# Side-chain choices in a minibinder against an MpsC domain

A tyrosine projects from a strand of the target, within reach of both interface helices of an 82-residue minibinder. The target is the Na+-translocating membrane potential-generating system MpsC domain-containing protein from Paenibacillus, possibly just one domain of it.

Target sequence: MDLLERLTLHLKRDIALLAEGFESGAGVLNQVGKRFIRVDERYFVPASMQEIVLFDVRKKEEGPRVNVRKAYADIFEADLLRTGTDFVELLVNRAEEEEELVILIPLGRILWIERAES

Starting binder: KKLEKWKLSITKVTEDETKVRVINPKGKIADHTLRKSSPDFADDLDDALATMPVPLAALFIEQLAKVKPGEIVNLPDVLIEN

This is the structural model for those sequences.
């Protein structure tokens, strides 16, 4: 399953897109192409994002606890829900917001992933 | 790692139509026409993006959202890691 195929499963639900110096806020995923998506009425290249937040995930998968090192970012902990061909799906807890988030990160943004022990 | 030079130009913009030129590092030219009214817009957008590495595709999408009729955009050379 690649990133665009995973996003297709989230059609007509809210997502948010994060890149350097840019946050889209929540918007409805209206269309998934082969190399682009349309969120509300704006077009984006998902492979260029640092992070894609999925809202309203109806069936949560389970996975091992991992440490993730993003390029040019600190190491963080997450549950690894899915490994696609070009992305990972993670469950993260952001303490500032006291909520769990499902996020997608293109593999090109990741230096390494390792199992967390403890 | 070697940086390679790409060129992107938006050569014509009307109310309905956007023309795009992509020049790859070997000097090969790909020209594309996108029409908002076309039932093929999504397929044509995907075809245009297929000629671009991801960083160039992202830059193009940003420009496409903000160009106005009558504008021409010639971006500086874009250096992208191979």
């Amino acid at each position: 399953m690649d990133l665009l195929e995973r996003l297709t499963l989230h059609l007509k639900r809210d997502i948010a897109l994060l890149a350097e110096g840019f946050e889209s806020g929540a918007g409805v995923l209206n269309q998934v192409g082969k190399r682009f998506i349309r969120v509300d009425e704006r077009y984006f290249v998902p492979a260029s994002m640092q992070e894609i937040v999925l809202f309203d995930v109806r069936k949560k998968e389970e996975g091992p606890r991992v440490n993730v090192r993003k390029a040019y970012a600190d190491i963080f902990e997450a549950d690894l829900l899915r490994t696609g061909t070009d992305f990972v799906e993670l469950l993260v807890n952001r303490a500032e917001e006291e909520e769990e988030l499902v996020i997608l990160i293109p593999l090109g943004r990741i230096l390494w992933i390792e199992r967390a022990e403890s | 790692k070697k940086l390679e030079k790409w060129k992107l130009s938006i050569t014509k913009v009307t109310e309905d139509e956007t023309k795009v030129r992509v020049i790859n590092p070997k000097g090969k030219i790909a020209d594309h026409t996108l029409r908002k009214s076309s039932p093929d817009f999504a397929d044509d957008l995907d075809d245009a993006l297929a000629t671009m590495p991801v960083p160039l595709a992202a830059l193009f999408i940003e420009q496409l959202a903000k160009v106005k009729p009558g504008e021409i955009v010639n971006l500086p050379d874009v250096l992208i890691e191979n």

All structures and outcomes here are computed, and none has been confirmed by experiment. Each mutant is made from and compared with the working design, the best binder so far, which is initially the starting sequence. Mutations are always in the binder.

## 1. Leu45Tyr

Leu45, in the binder's first helix, rests against target Phe36 and Tyr43. Replacing it with tyrosine is predicted to be highly deleterious. No reliable binding mode emerges, perhaps because a rigid phenol ring cannot fit where leucine nestles against the aromatic pair.

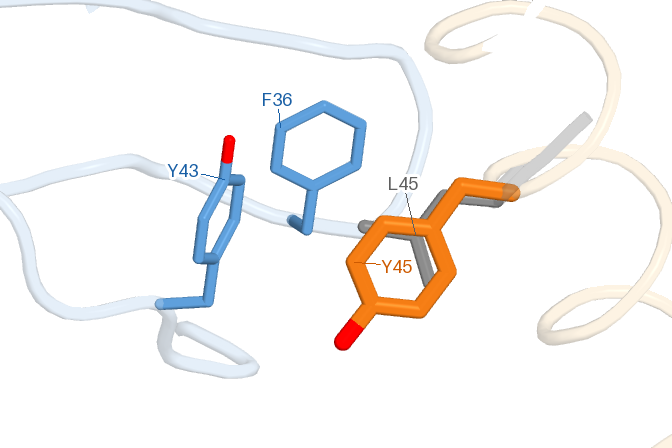
Leu45Tyr overlaid on the working design's pose, with the old side chain gray, the new one orange, and target Phe36 and Tyr43 blue. Only one of the repeated predictions is pictured each time, with dashes for its possible hydrogen bonds; the text counts only contacts that most of the models share.

## 2. Leu49Ala

One turn along, Leu49 touches target Arg35 and Phe36. The alanine mutant is a far poorer predicted binder, and its placement is uncertain. Trimming leucine to a methyl group probably removes hydrophobic cover from this target loop.

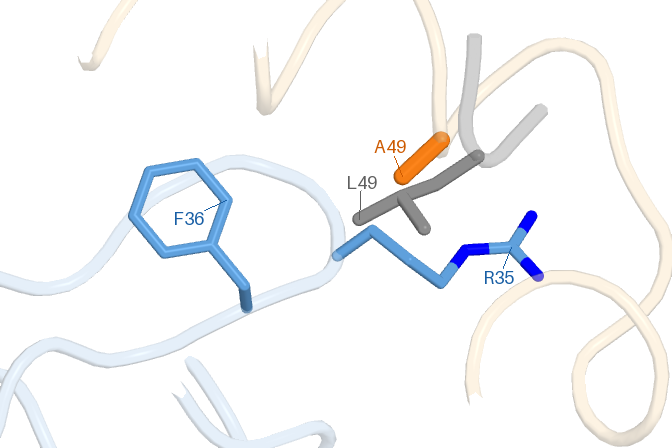
Leu49Ala beside target Arg35 and Phe36.

## 3. Ile61Trp

Ile61, in the second helix, lies against target Tyr43 and Val45. Tryptophan here is predicted to diminish binding sharply. The complex cannot be modelled with confidence, but the bulky indole plausibly holds the helix away from the target.

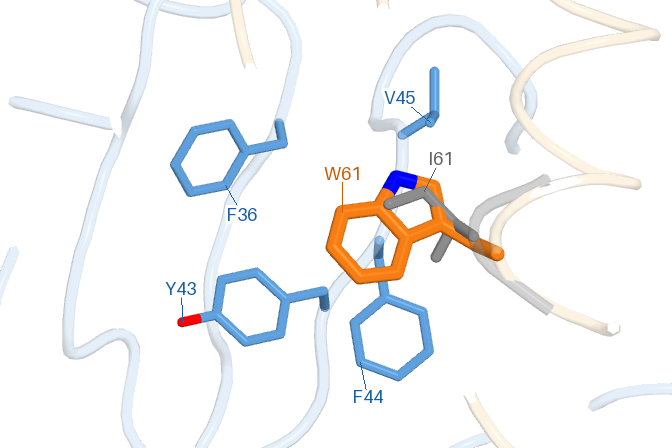
Ile61Trp overlaid on the working design's pose, near target Phe36, Tyr43, Phe44 and Val45.

## 4. Ala42Tyr

The methyl group of Ala42, in the first helix, meets target Phe36. Mutation to tyrosine is predicted to be severely damaging, leaving no dependable bound structure. Where an alanine already reaches the target, there may simply be no room for a ring.

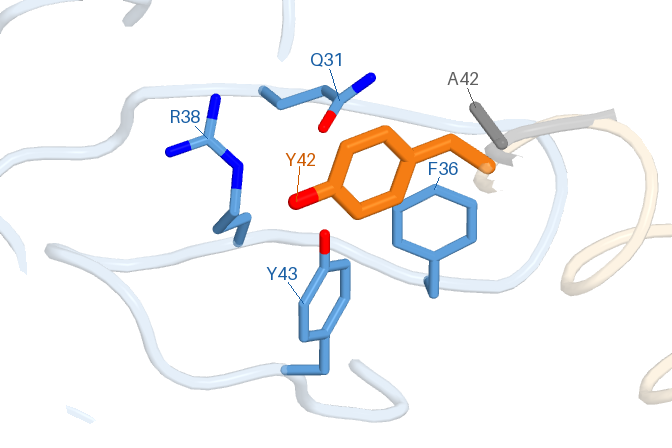
Ala42Tyr superimposed on the earlier pose, with target Gln31, Phe36, Arg38 and Tyr43.

## 5. Asp46Leu

Asp46, in the first helix, touches target Gly33, Lys34 and Phe36 and hydrogen-bonds to the backbone of Lys34 and Arg35. Leucine makes a much poorer predicted binder, with no settled orientation. Although similar in size to aspartate, its side chain cannot accept hydrogen bonds, which likely explains the loss.

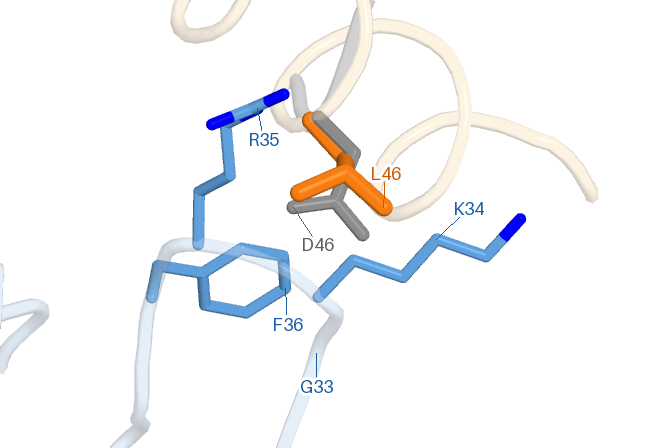
Asp46Leu superimposed on the earlier pose, beside target Gly33 through Phe36.

## 6. Asp46Trp

Tryptophan now replaces the same loop-binding aspartate. The predicted effect is strongly deleterious, and no convincing complex forms. Indole can donate a hydrogen bond, but it presumably cannot stand in for a carboxylate facing backbone NH groups.

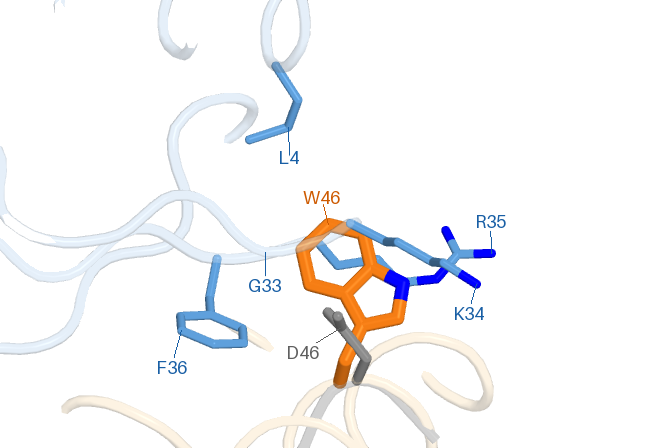
Asp46Trp laid onto the earlier pose, with target Leu4 and Gly33 through Phe36.

## 7. Phe41Val

Phe41, in the first helix, leans on target Tyr43. Predicted binding falls steeply with valine, and the binder's position becomes unclear. The shorter side chain probably cannot reach the tyrosine, and its beta-branching may also disfavor the helix.

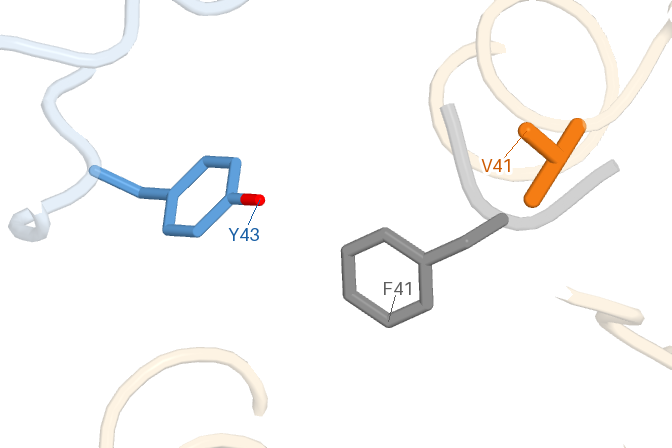
Phe41Val next to target Tyr43.

## 8. Ala57Leu

Ala57, in the second helix, contacts target Val45. Leucine is predicted to be very damaging and yields no trustworthy arrangement of the partners. Since both side chains are nonpolar and favor helices, excess size is the likely cause.

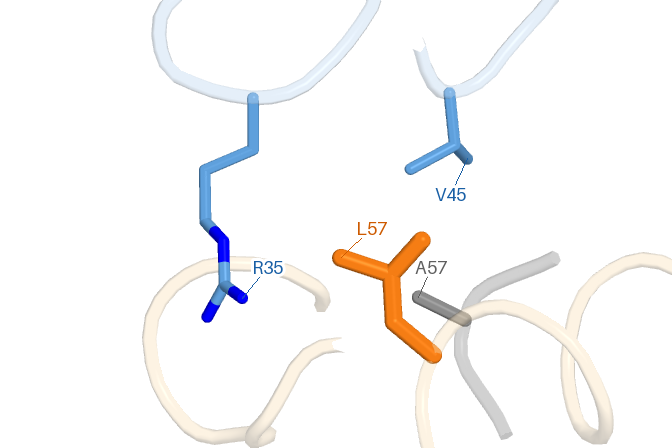
Ala57Leu with target Arg35 and Val45.

## 9. Asp46Phe

This mutant puts phenylalanine in place of Asp46, the hydrogen-bond partner of the target's Lys34 and Arg35 backbone. It is a far poorer predicted binder and lacks a well-defined bound position. Any aromatic contact with nearby target Phe36 apparently cannot make up for the lost polar bonds.

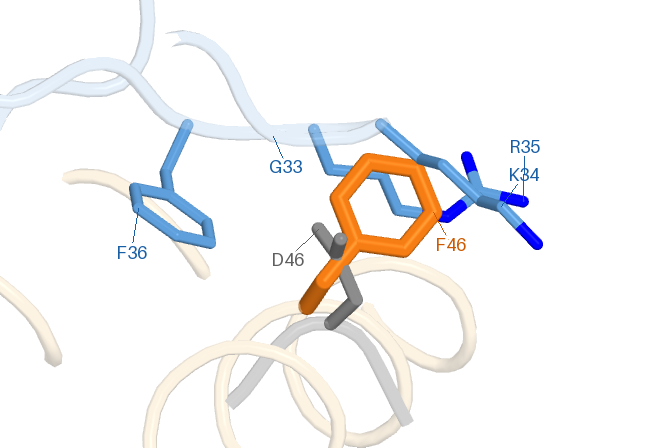
Asp46Phe laid onto the earlier pose, alongside target Gly33 through Phe36.

## 10. Ile61Lys

Lysine replaces Ile61, which sits against target Tyr43 and Val45. The mutation is predicted to diminish binding greatly. There is no reliable structure to inspect, but burying a charged amine on this largely nonpolar patch would probably be costly.

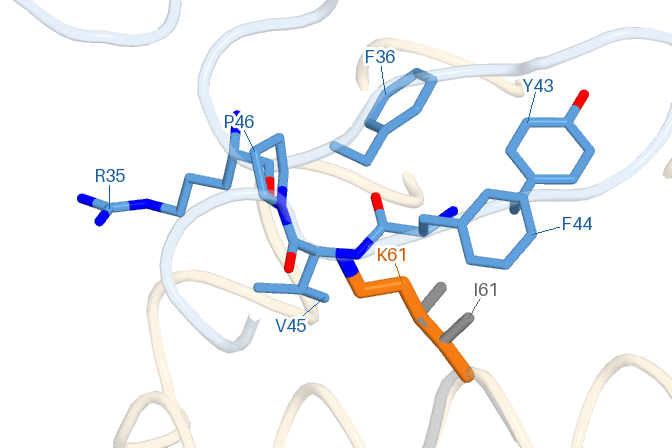
Ile61Lys overlaid on the earlier pose, among target Arg35, Phe36 and Tyr43 through Pro46.

## 11. Leu64Phe

Leu64, in the second helix, has no consistent contact with the target. Phenylalanine is predicted to be beneficial, and this mutant becomes the working design. The new ring makes no steady contact either, so the contacts do not explain the gain; better packing within the binder is one possibility.

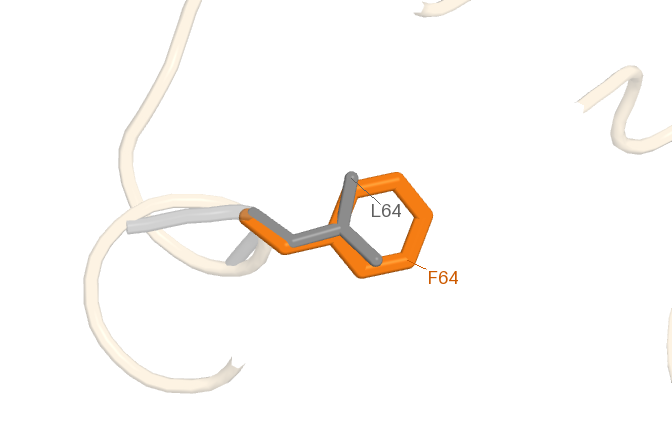
Leu64Phe, with no target residue close enough to be drawn.

## 12. Ala50Trp

Ala50, in the first helix, touches target Arg35. Tryptophan is predicted to be highly deleterious and is not kept. Trp50 still meets Arg35, and the backbones of binder Leu49 and Met52 gain hydrogen bonds to that arginine, but binder Ala57 loses contact with target Val45. The large ring may shift the interface at the second helix's expense.

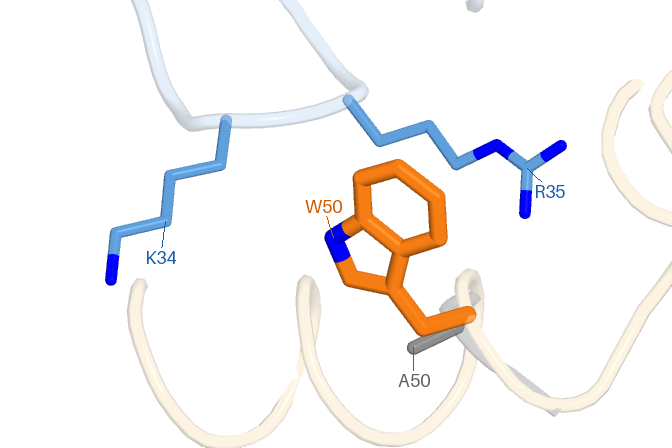
Ala50Trp near target Lys34 and Arg35.

## 13. Ala65Asn

Ala65, in the second helix, makes no lasting target contact. Asparagine is predicted to boost binding greatly, and it joins Phe64 in the working design. Asn65 lies against target Arg42 and Tyr43 and hydrogen-bonds to the Tyr43 backbone. Binder Ile61 also gains contact with target Phe44, and binder Phe64 now reaches target Tyr43. The amide probably fastens the helix to the strand, helping its hydrophobic neighbors settle.

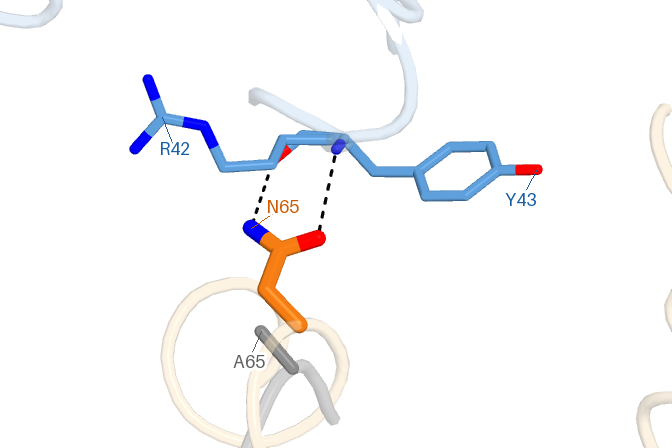
Ala65Asn beside target Arg42 and Tyr43.

## 14. Asn74Glu

Asn74 occupies a binder loop and has no regular partner on the target. Glutamate is predicted to be neutral, so the working design is unchanged. Glu74 likewise finds no partner, which is probably why the added charge matters little.

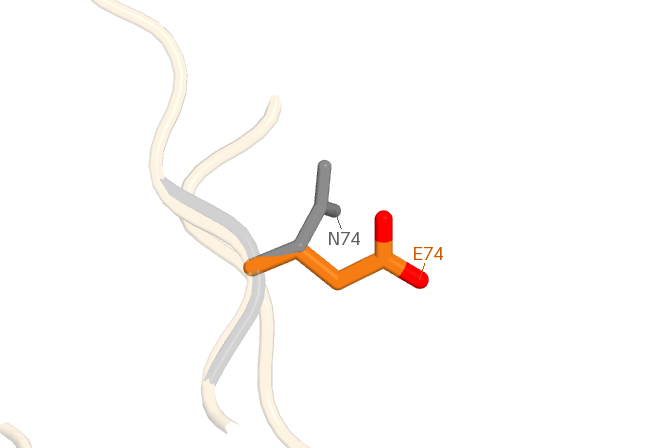
Asn74Glu, with no target residue near enough to show.

## 15. Asp46Ile

In the working design, Asp46 touches target Lys34 and Phe36 and retains its bonds to the Lys34 and Arg35 backbone. Isoleucine is predicted to be severely damaging, with no credible bound geometry. Even with Asn65 present, the binder appears to depend on its polar hold on this loop.

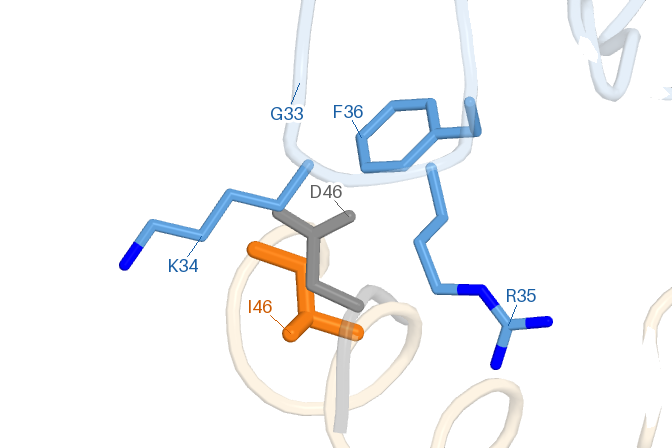
Asp46Ile with target Gly33 through Phe36.

## 16. Ala50Asp

Aspartate replaces Ala50, the neighbor of target Arg35. The mutation is predicted to be tolerated without clear gain and is not carried forward. Asp50 forms a salt bridge with Arg35, but the cost of drawing both charges out of water may cancel their attraction.

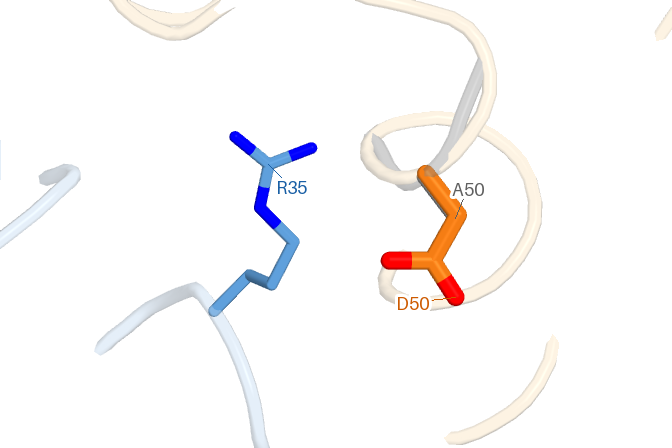
Ala50Asp next to target Arg35.

## 17. Ala50Gln

The same alanine, in contact with target Arg35, becomes glutamine. Predicted binding is about the same, and the working design keeps alanine. Gln50 also rests against Arg35, and its flexible side chain can presumably adapt where tryptophan's rigid ring cannot.

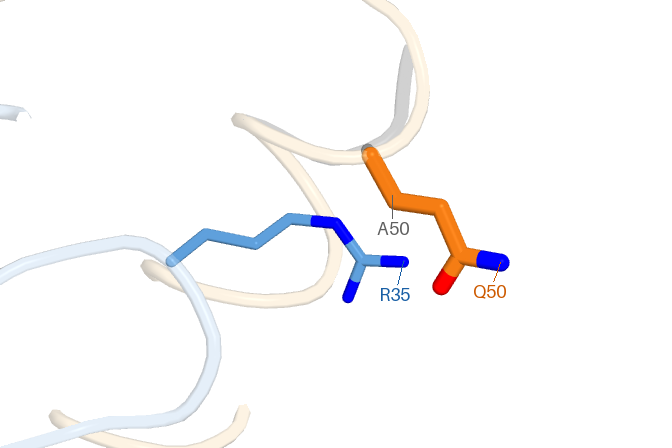
Ala50Gln alongside target Arg35.

## 18. Asn65Arg

Asn65 contacts target Arg42 and Tyr43 and bonds to the Tyr43 backbone. The arginine mutant is a poorer predicted binder, so asparagine stays. Arg65 preserves these interactions and adds target Phe44, while binder Leu49 reaches target Val45. The contacts alone do not explain the decline; repulsion from target Arg42 or the cost of ordering a long side chain may be responsible.

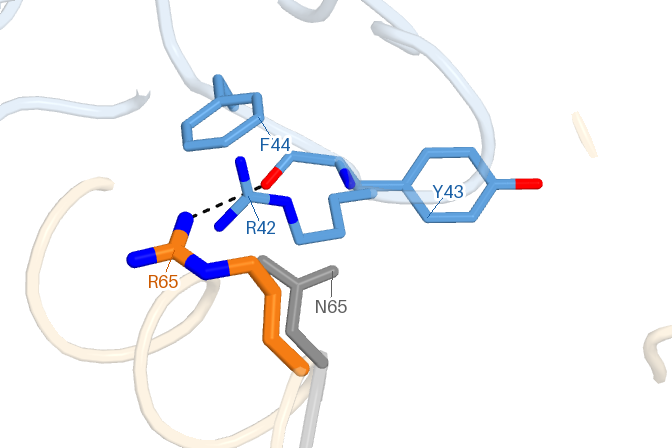
Asn65Arg with target Arg42, Tyr43 and Phe44.

## What the target wants from a binder

The best design overall is Leu64Phe/Ala65Asn, a far better predicted binder than the start, with a confidently modelled interface.

Final binder: KKLEKWKLSITKVTEDETKVRVINPKGKIADHTLRKSSPDFADDLDDALATMPVPLAALFIEQFNKVKPGEIVNLPDVLIEN

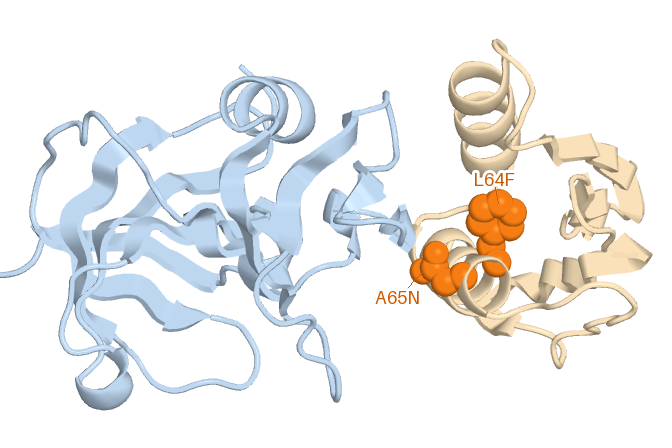
The final complex, with the target pale blue, the binder pale orange, and the Leu64Phe/Ala65Asn side chains as orange spheres.

The predictions favor a closely fitted hydrophobic face over target Phe36, Tyr43 and Val45. The binder supplies it with aromatic Phe41, aliphatic Leu45, Leu49 and Ile61, and small alanines at 42 and 57. Binder Val54 touches target Ala47 and Ser48, though no mutant tests its importance.

They also favor short polar side chains that bond to the target's backbone: binder Asp46 at the Lys34–Arg35 loop and binder Asn65 at the Tyr43 strand. Phenylalanine is preferred to leucine at binder position 64, and Asn65 is assessed only in its presence. Position 50 accepts alanine, aspartate or glutamine, and position 74 asparagine or glutamate.

In the binder, the predictions argue against shrinking 41 or 49, adding bulk at 42, 45, 57 or 61, and placing tryptophan at 50, a hydrophobic residue at 46, lysine at 61 or arginine at 65.